The target is small ribosomal subunit protein bS20 from Lentisphaerota.

Target sequence: MPNTPSAKKRLRSDVRRRFINRAHKSRVKTSEQRLTTAIEAADADAAKAALVVCFAELDRAAKHGTIHKNKADRKKQRLSLRVNKLA

Starting nanobody, numbered sequentially along the chain: EVQLVESGGGLVQPGGSLTLSCAASGFTVDGTLMAWYRQAPGKKRELVAYIYNPRIILYMDSVKGRFTISRDNAKNSVYLQMNSLRAEDTAVYYCAKHEPNDDPSSFEPFTYWGQGTLVTVSS

Folding the sequences together gives this model.
Amino acid sequence: MPNTPSAKKRLRSDVRRRFINRAHKSRVKTSEQRLTTAIEAADADAAKAALVVCFAELDRAAKHGTIHKNKADRKKQRLSLRVNKLA
Amino acid sequence: EVQLVESGGGLVQPGGSLTLSCAASGFTVDGTLMAWYRQAPGKKRELVAYIYNPRIILYMDSVKGRFTISRDNAKNSVYLQMNSLRAEDTAVYYCAKHEPNDDPSSFEPFTYWGQGTLVTVSS
């Protein structure tokens, strides 16, 4: 009676990977929400500080393959433009 | 290993100018969010300016129009041109590299710091 240890191991690995990916996406979303809050308050200094956090979280998500590097780069550009308009 | 070495600090009169340099090793400044921070005596370290690429450059309001951040990818270096210096610009200036923090409970980026270079603006 063959037990399929490889299939069980692959399933646990898939579950762990999905959890990690959701965590990275959630961190990106949280950092963007904090940035959006600062932008809506027209607080340019707070927005510039929050943008640094967004860059770090986007880099983390791209490093781990949660989002493609090109998508991360496009988002960095868009967020930077929003912050630059406050000045 | 990541190393950041600042230079160019010194004593200058109000209205004067200085150029700070940050030589980086262990990574490429191109594609990295690089920043200058400063810390005045008795105060918190504060962001001065950062650069990701020539299209993404930001300054804090207190230095906008007086300071210019730039980089030279061939020399793997970042610069801060400081003009119209004032007494309140007196501080130790730090070059910094930001990267993601591995701590899942923290949104503070991990930051590599240089040793700092002192700028004194004395009347």

All structures and binding effects described here are computed rather than measured.

The first step makes the change I56L in the binder's CDR2, which according to the model probably lowers affinity. I56 rests against target residues F55, Q77 and S80, whereas the leucine variant cannot be placed reliably on the target. Leucine is similarly hydrophobic but branches one carbon farther from the backbone, so this site may be sensitive to shape. I56 stays.

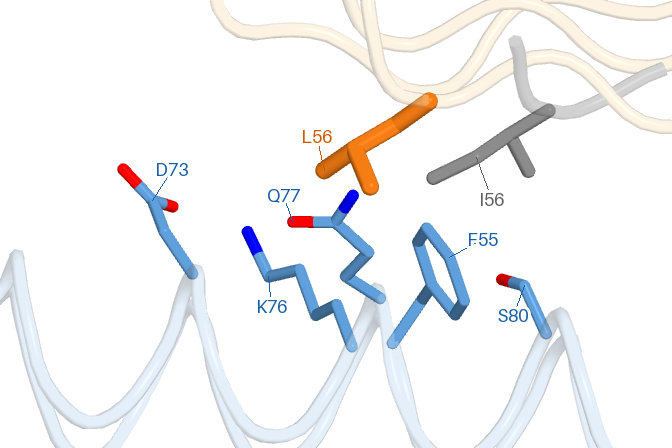
I56L beside target F55, K76, Q77 and S80, with the old side chain gray, the new one orange and target residues blue. The close-ups each come from a single predicted structure, whose polar contacts are dashed; the text counts only contacts that most of the models share.

The next variant, S106W + F107E in CDR3, gives a predicted loss of affinity. The backbone of S106 hydrogen-bonds to target R27, and F107 lies against target R27, T30, R34, V53 and E57. The variant's own contacts are uncertain. Trading a broad ring for a carboxylate near target E57 is plausibly costly, although the bulky tryptophan may contribute. Neither change is kept.

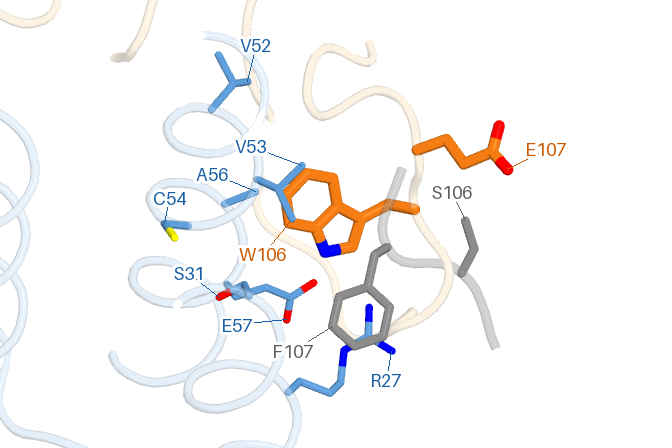
S106W + F107E laid onto the earlier design's pose, with target residues including R27, V53 and E57.

Judged against the best design so far, H98Y + N101D has a looser predicted hold and is set aside. In CDR3, H98 contacts target V52, while the backbone of N101 bonds to target R60. An aspartate near arginine looks attractive on paper, but no dependable structure emerges to support that pairing, and either change could cause the loss.

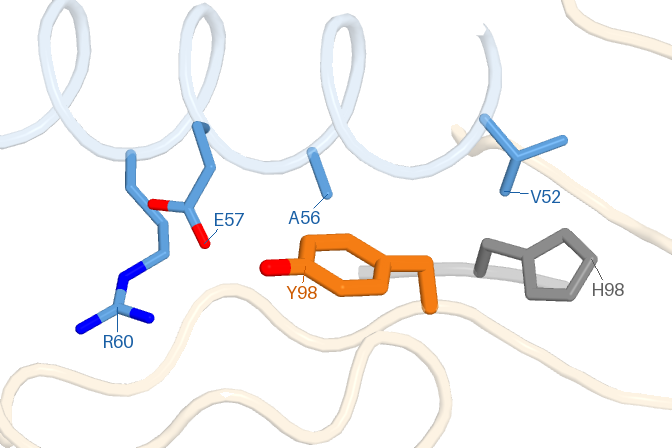
H98Y with target V52, A56, E57 and R60.

The predicted affinity with P100K trails far behind that of the best design so far. P100 sits in CDR3 against target A56 and R60; where the lysine variant sits is unresolved. Proline restricts its own backbone, so replacing it may loosen the loop, and lysine also brings a positive charge toward target R60. The proline is retained.

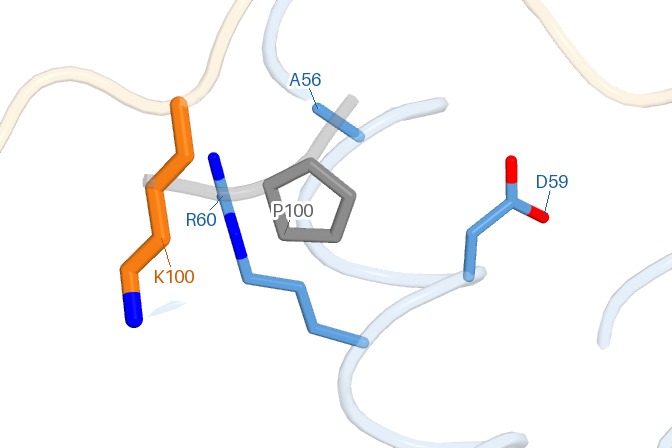
P100K with target A56, D59 and R60.

With R55N + I57L in CDR2, the binder is expected to bind about as before. Binder position 55 only grazes target Q77, whether it is arginine or asparagine. Position 57 goes from a marginal contact with target N84 to a backbone hydrogen bond. Neither side chain seems deeply engaged, which may explain the tolerance. The pair is not adopted.

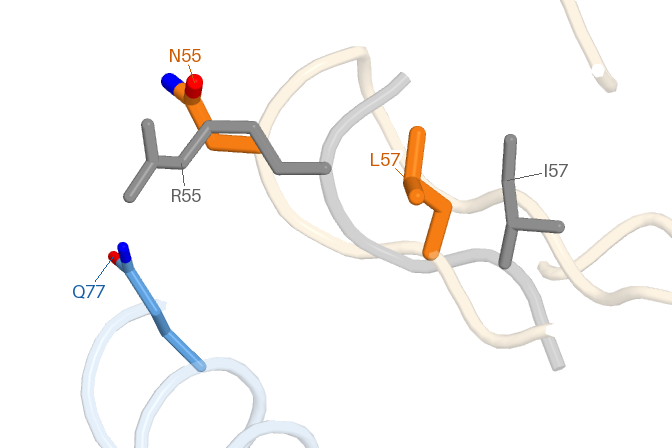
R55N + I57L with target Q77.

On assessment, P100D is predicted to underperform the best design so far by a wide margin. The proline's contacts with target A56 and R60 give way to a complex too uncertain to interpret. Aspartate could in principle pair with that arginine, yet both charges fare badly here. The likelier common cause is loss of the compact, rigid proline ring.

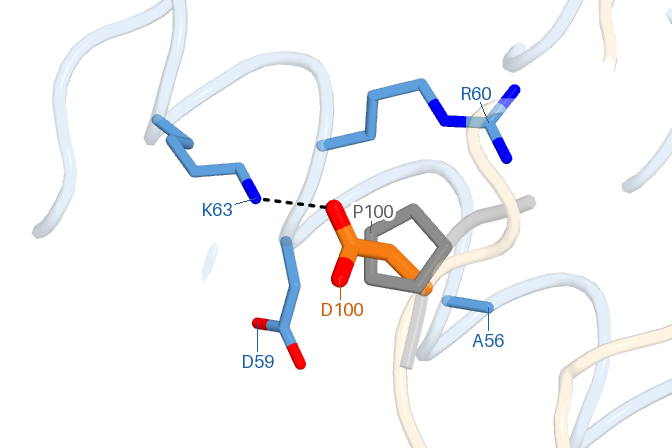
P100D with target A56, D59, R60 and K63.

According to the model, D102Q probably does not alter affinity. D102 in CDR3 brushes target R60, and glutamine makes no lasting contact with the target. Removing the negative charge has little apparent cost, suggesting that it supplies no important salt bridge. The starting sequence remains the best design so far.

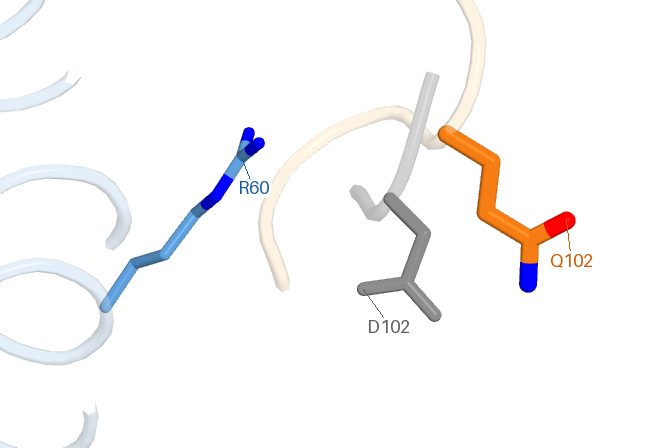
D102Q with target R60.

The variant Y59Q + P109W shows a large predicted loss of affinity and is dropped. Y59 in CDR2 bonds through its backbone to target K48, and P109 in CDR3 leans on target V53. The variant has no trustworthy placement. Glutamine can offer the same backbone bond, so crowding by tryptophan is a reasonable suspicion, though the pair does not isolate it.

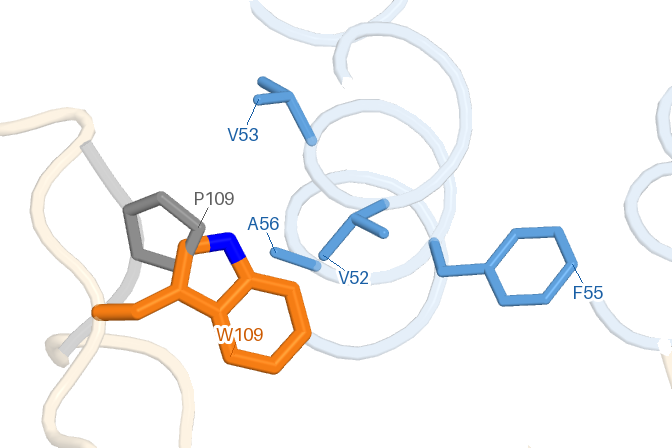
P109W with target V52, V53, F55 and A56.

Compared with the best design so far, Y59E + P109I has a modelled hold that is neither firmer nor looser. E59 keeps the backbone bond to target K48, and I109 reaches target V52 and A56 as well as V53. Elsewhere, binder Y50 shifts from target L51 to F55 and binder D61 engages target D45, but binder H98 and P100 lose target V52 and A56, respectively. Gains and losses appear to cancel, and the pair is not carried forward.

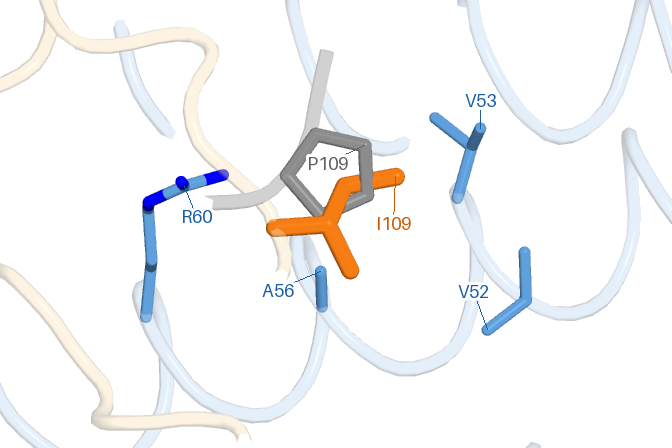
P109I with target V52, V53, A56 and R60.

The computed affinity with N101S roughly equals that of the best design so far. Serine preserves the backbone bond to target R60, which evidently does not require an asparagine side chain. Binder H98 moves from target V52 to A56 and binder D61 meets target D45, while binder Y50 and P100 release target L51 and A56, respectively. With no net benefit, N101 stays.

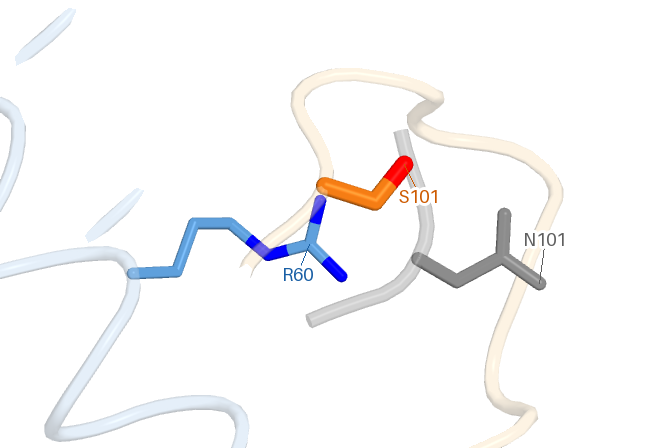
N101S with target R60.

Carrying I56L + F107V, the binder is predicted to bind far less readily. The original side chains cover separate patches, I56 around target F55 and F107 around target R27 and V53, and the model cannot settle on a placement for the variant. The loss exceeds that of I56L alone, suggesting further harm from valine, which is probably too small to span the ring's patch. Both changes are discarded.

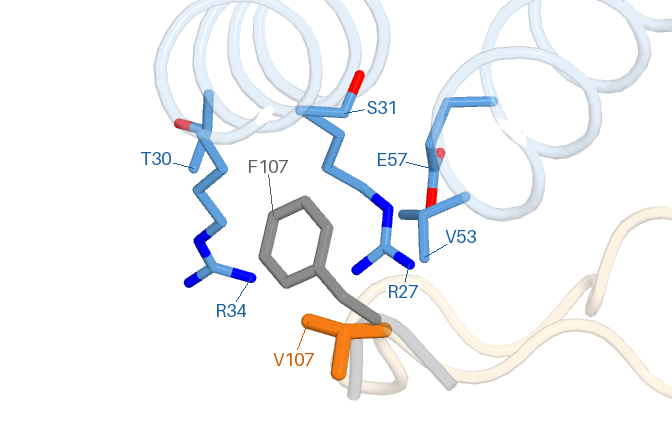
F107V with target R27, T30, S31, R34, V53 and E57.

When P54E + P104L is assessed, the binder is predicted to outperform the best design so far. Position 54 in CDR2 has no persistent target contact before or after. In CDR3, L104 retains the proline's backbone bond to target R27 and adds packing against target R27 and R60. Arginine has a hydrocarbon stem beneath its charged tip, so it can be a good neighbor for leucine. That packing is the likely source of the gain, although the changes arrive together. Both are carried forward.

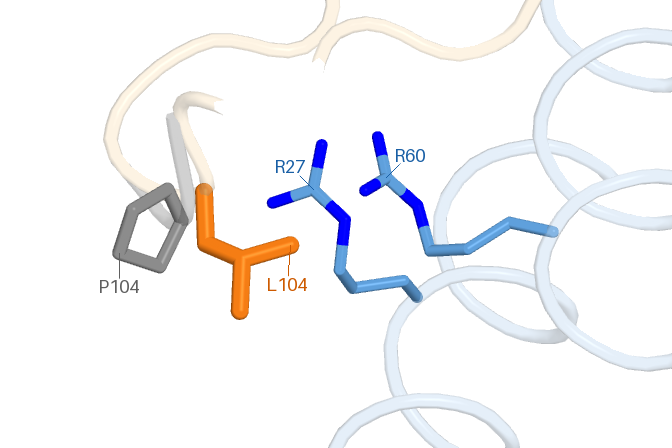
P104L with target R27 and R60.

On this new background, the model indicates that R55H + F107Y probably lowers affinity. H55, like the arginine, only skims target Q77. Y107 keeps the phenylalanine's contacts with target R27, T30 and R34 but loses V53 and E57, and a hydrogen bond from binder Y52 to target D73 also disappears. The added hydroxyl may displace the ring, though an effect of histidine cannot be excluded. The pair is not kept.

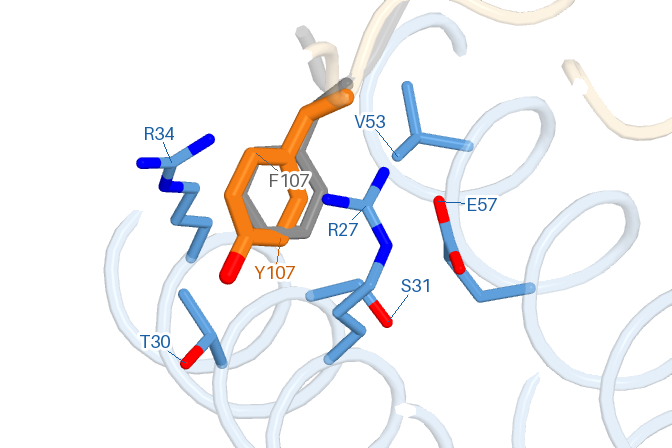
F107Y with target R27, T30, S31, R34, V53 and E57.

Judged against the best design so far, the L58I variant has a firmer predicted hold. In CDR2, L58 touches target K48, L51, V83 and N84, while isoleucine keeps only K48 and L51. Binder framework residue M60 now meets target K48, and binder D61 approaches the like-charged target D45, normally a drawback. The contacts alone do not clearly explain the gain. Isoleucine favors an extended backbone and may seat this stretch better around target K48. L58I is carried forward.

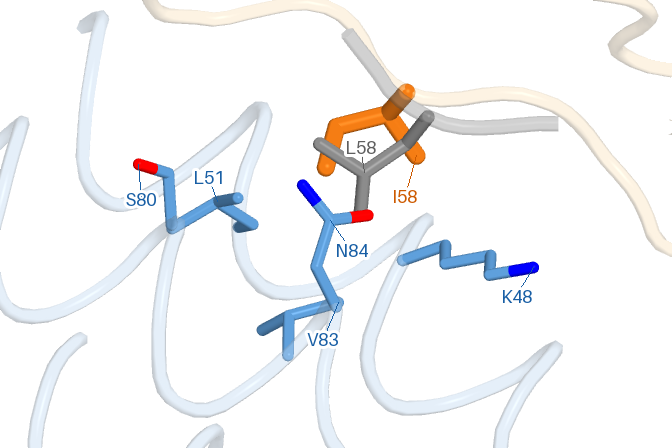
L58I with target K48, L51, S80, V83 and N84.

The variant E54P + F110R leaves predicted affinity about level. Neither binder position, 54 in CDR2 or 110 in CDR3, holds a stable target contact in either form, although binder Y52 gains a hydrogen bond to target D59. Restoring P54 without evident cost fits the idea that L104 supplies the earlier gain, but R110 could mask an effect. The pair is not adopted.

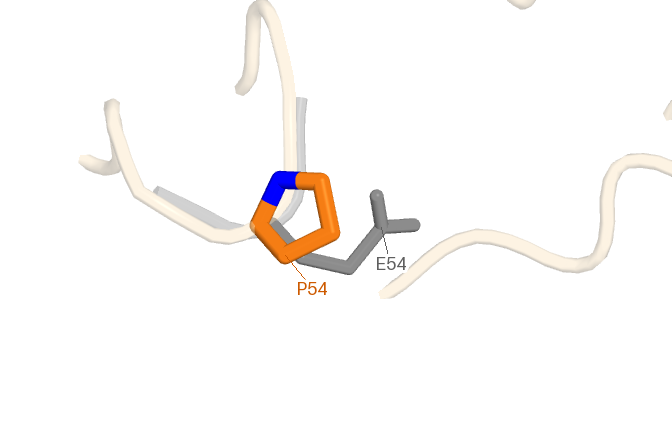
E54P, with no target residue close enough to be drawn.

The affinity computed for F110I trails that of the best design so far, so F110 stays. Neither phenylalanine nor isoleucine steadily touches the target, and the contacts do not explain the loss. An effect on CDR3 shape is possible, but the tolerance of arginine in the preceding pair argues against a strict need for an aromatic ring.

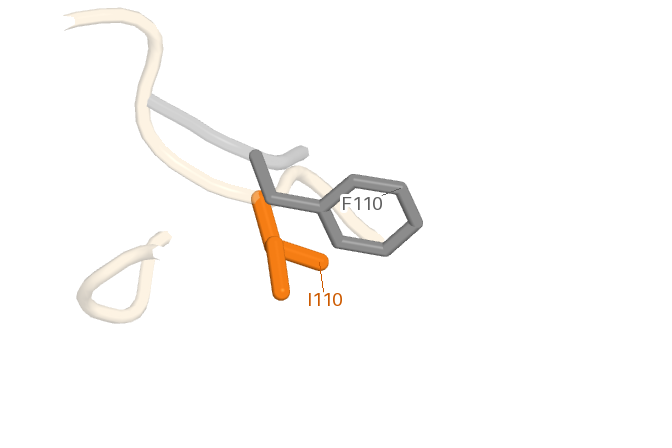
F110I, with no target residue near enough to be shown.

With I57S + N101W, the binder is expected to bind much less readily. The backbone bonds from I57 to target N84 and from N101 to target R60 both fade to glancing contacts. Binder L104 picks up target H24, but binder F107 loses target T30, R34 and V53. Since serine is tolerated at 101, the bulk of tryptophan may be shifting CDR3, while I57S may separately unsettle CDR2. Neither is retained.

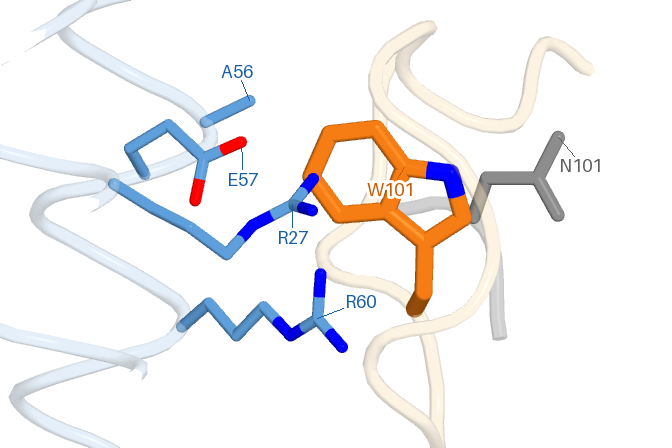
N101W, with the old binder laid onto the new pose, beside target R27, A56, E57 and R60.

Assessed together, Y50F + F107L are predicted to underperform the best design so far by a large margin, and are dropped. In CDR2, F50 still touches target L51 and V52, but loses both the tyrosine's packing against target K48 and its hydrogen bond to that residue's backbone. L107 keeps target R34 and E57 while giving up R27, T30 and V53. Binder I58 gains target S80 and N84, and binder M60 and D61 move away from target K48 and D45. The missing hydroxyl and the missing ring may both contribute.

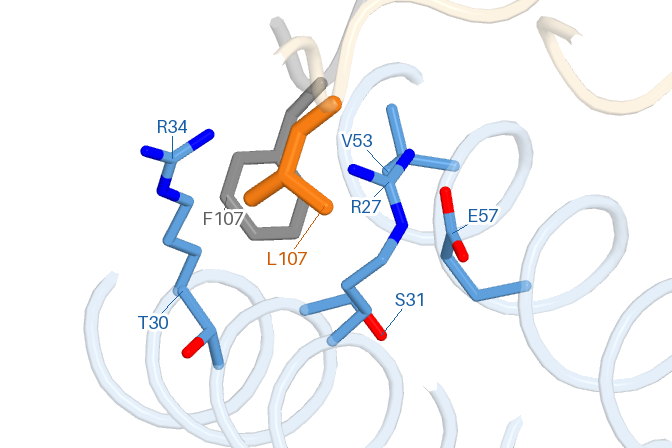
F107L with target R27, T30, S31, R34, V53 and E57.

The best design overall carries P54E + L58I + P104L. It is predicted to bind far better than the starting nanobody, with moderate confidence in the modelled interface.

Final sequence: EVQLVESGGGLVQPGGSLTLSCAASGFTVDGTLMAWYRQAPGKKRELVAYIYNERIIIYMDSVKGRFTISRDNAKNSVYLQMNSLRAEDTAVYYCAKHEPNDDLSSFEPFTYWGQGTLVTVSS

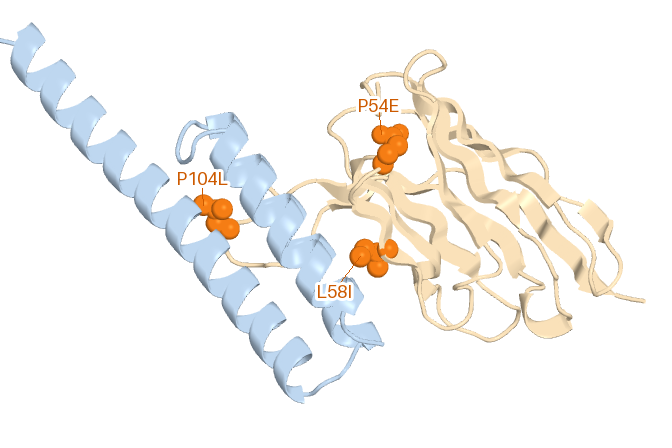
The whole final complex, with the target pale blue, the binder pale orange and the side chains of P54E, L58I and P104L as orange spheres.

Against this largely helical site, the predictions favor closely fitted nonpolar and aromatic side chains, supported by hydrogen bonds. In CDR2, they prefer isoleucine to leucine both at 56, against target F55, K76, Q77 and S80, and at 58, against target K48 and L51. Binder Y50 and Y52 combine packing with hydrogen bonds to target K48 and K76, respectively, while binder L33 in CDR1 covers target V52 and F55.

In CDR3, the favored arrangement has proline at 100, leucine at 104 against target R27 and R60, and phenylalanine at 107 across target R27, T30, R34, V53 and E57. Binder H98 and P109 cover target V52 and V53. Binder positions 57, 59, 101 and 106 bond through their backbones, and L57, E59 and S101 appear in variants with no predicted benefit or cost.

The predictions argue against either charge at binder position 100 and against isoleucine at 110. On the less direct evidence of paired changes, they also disfavor replacing F107, even with tyrosine, and introducing tryptophan at 101, 106 or 109. Near the target's arginines, they favor well-fitted packing over added negative charge.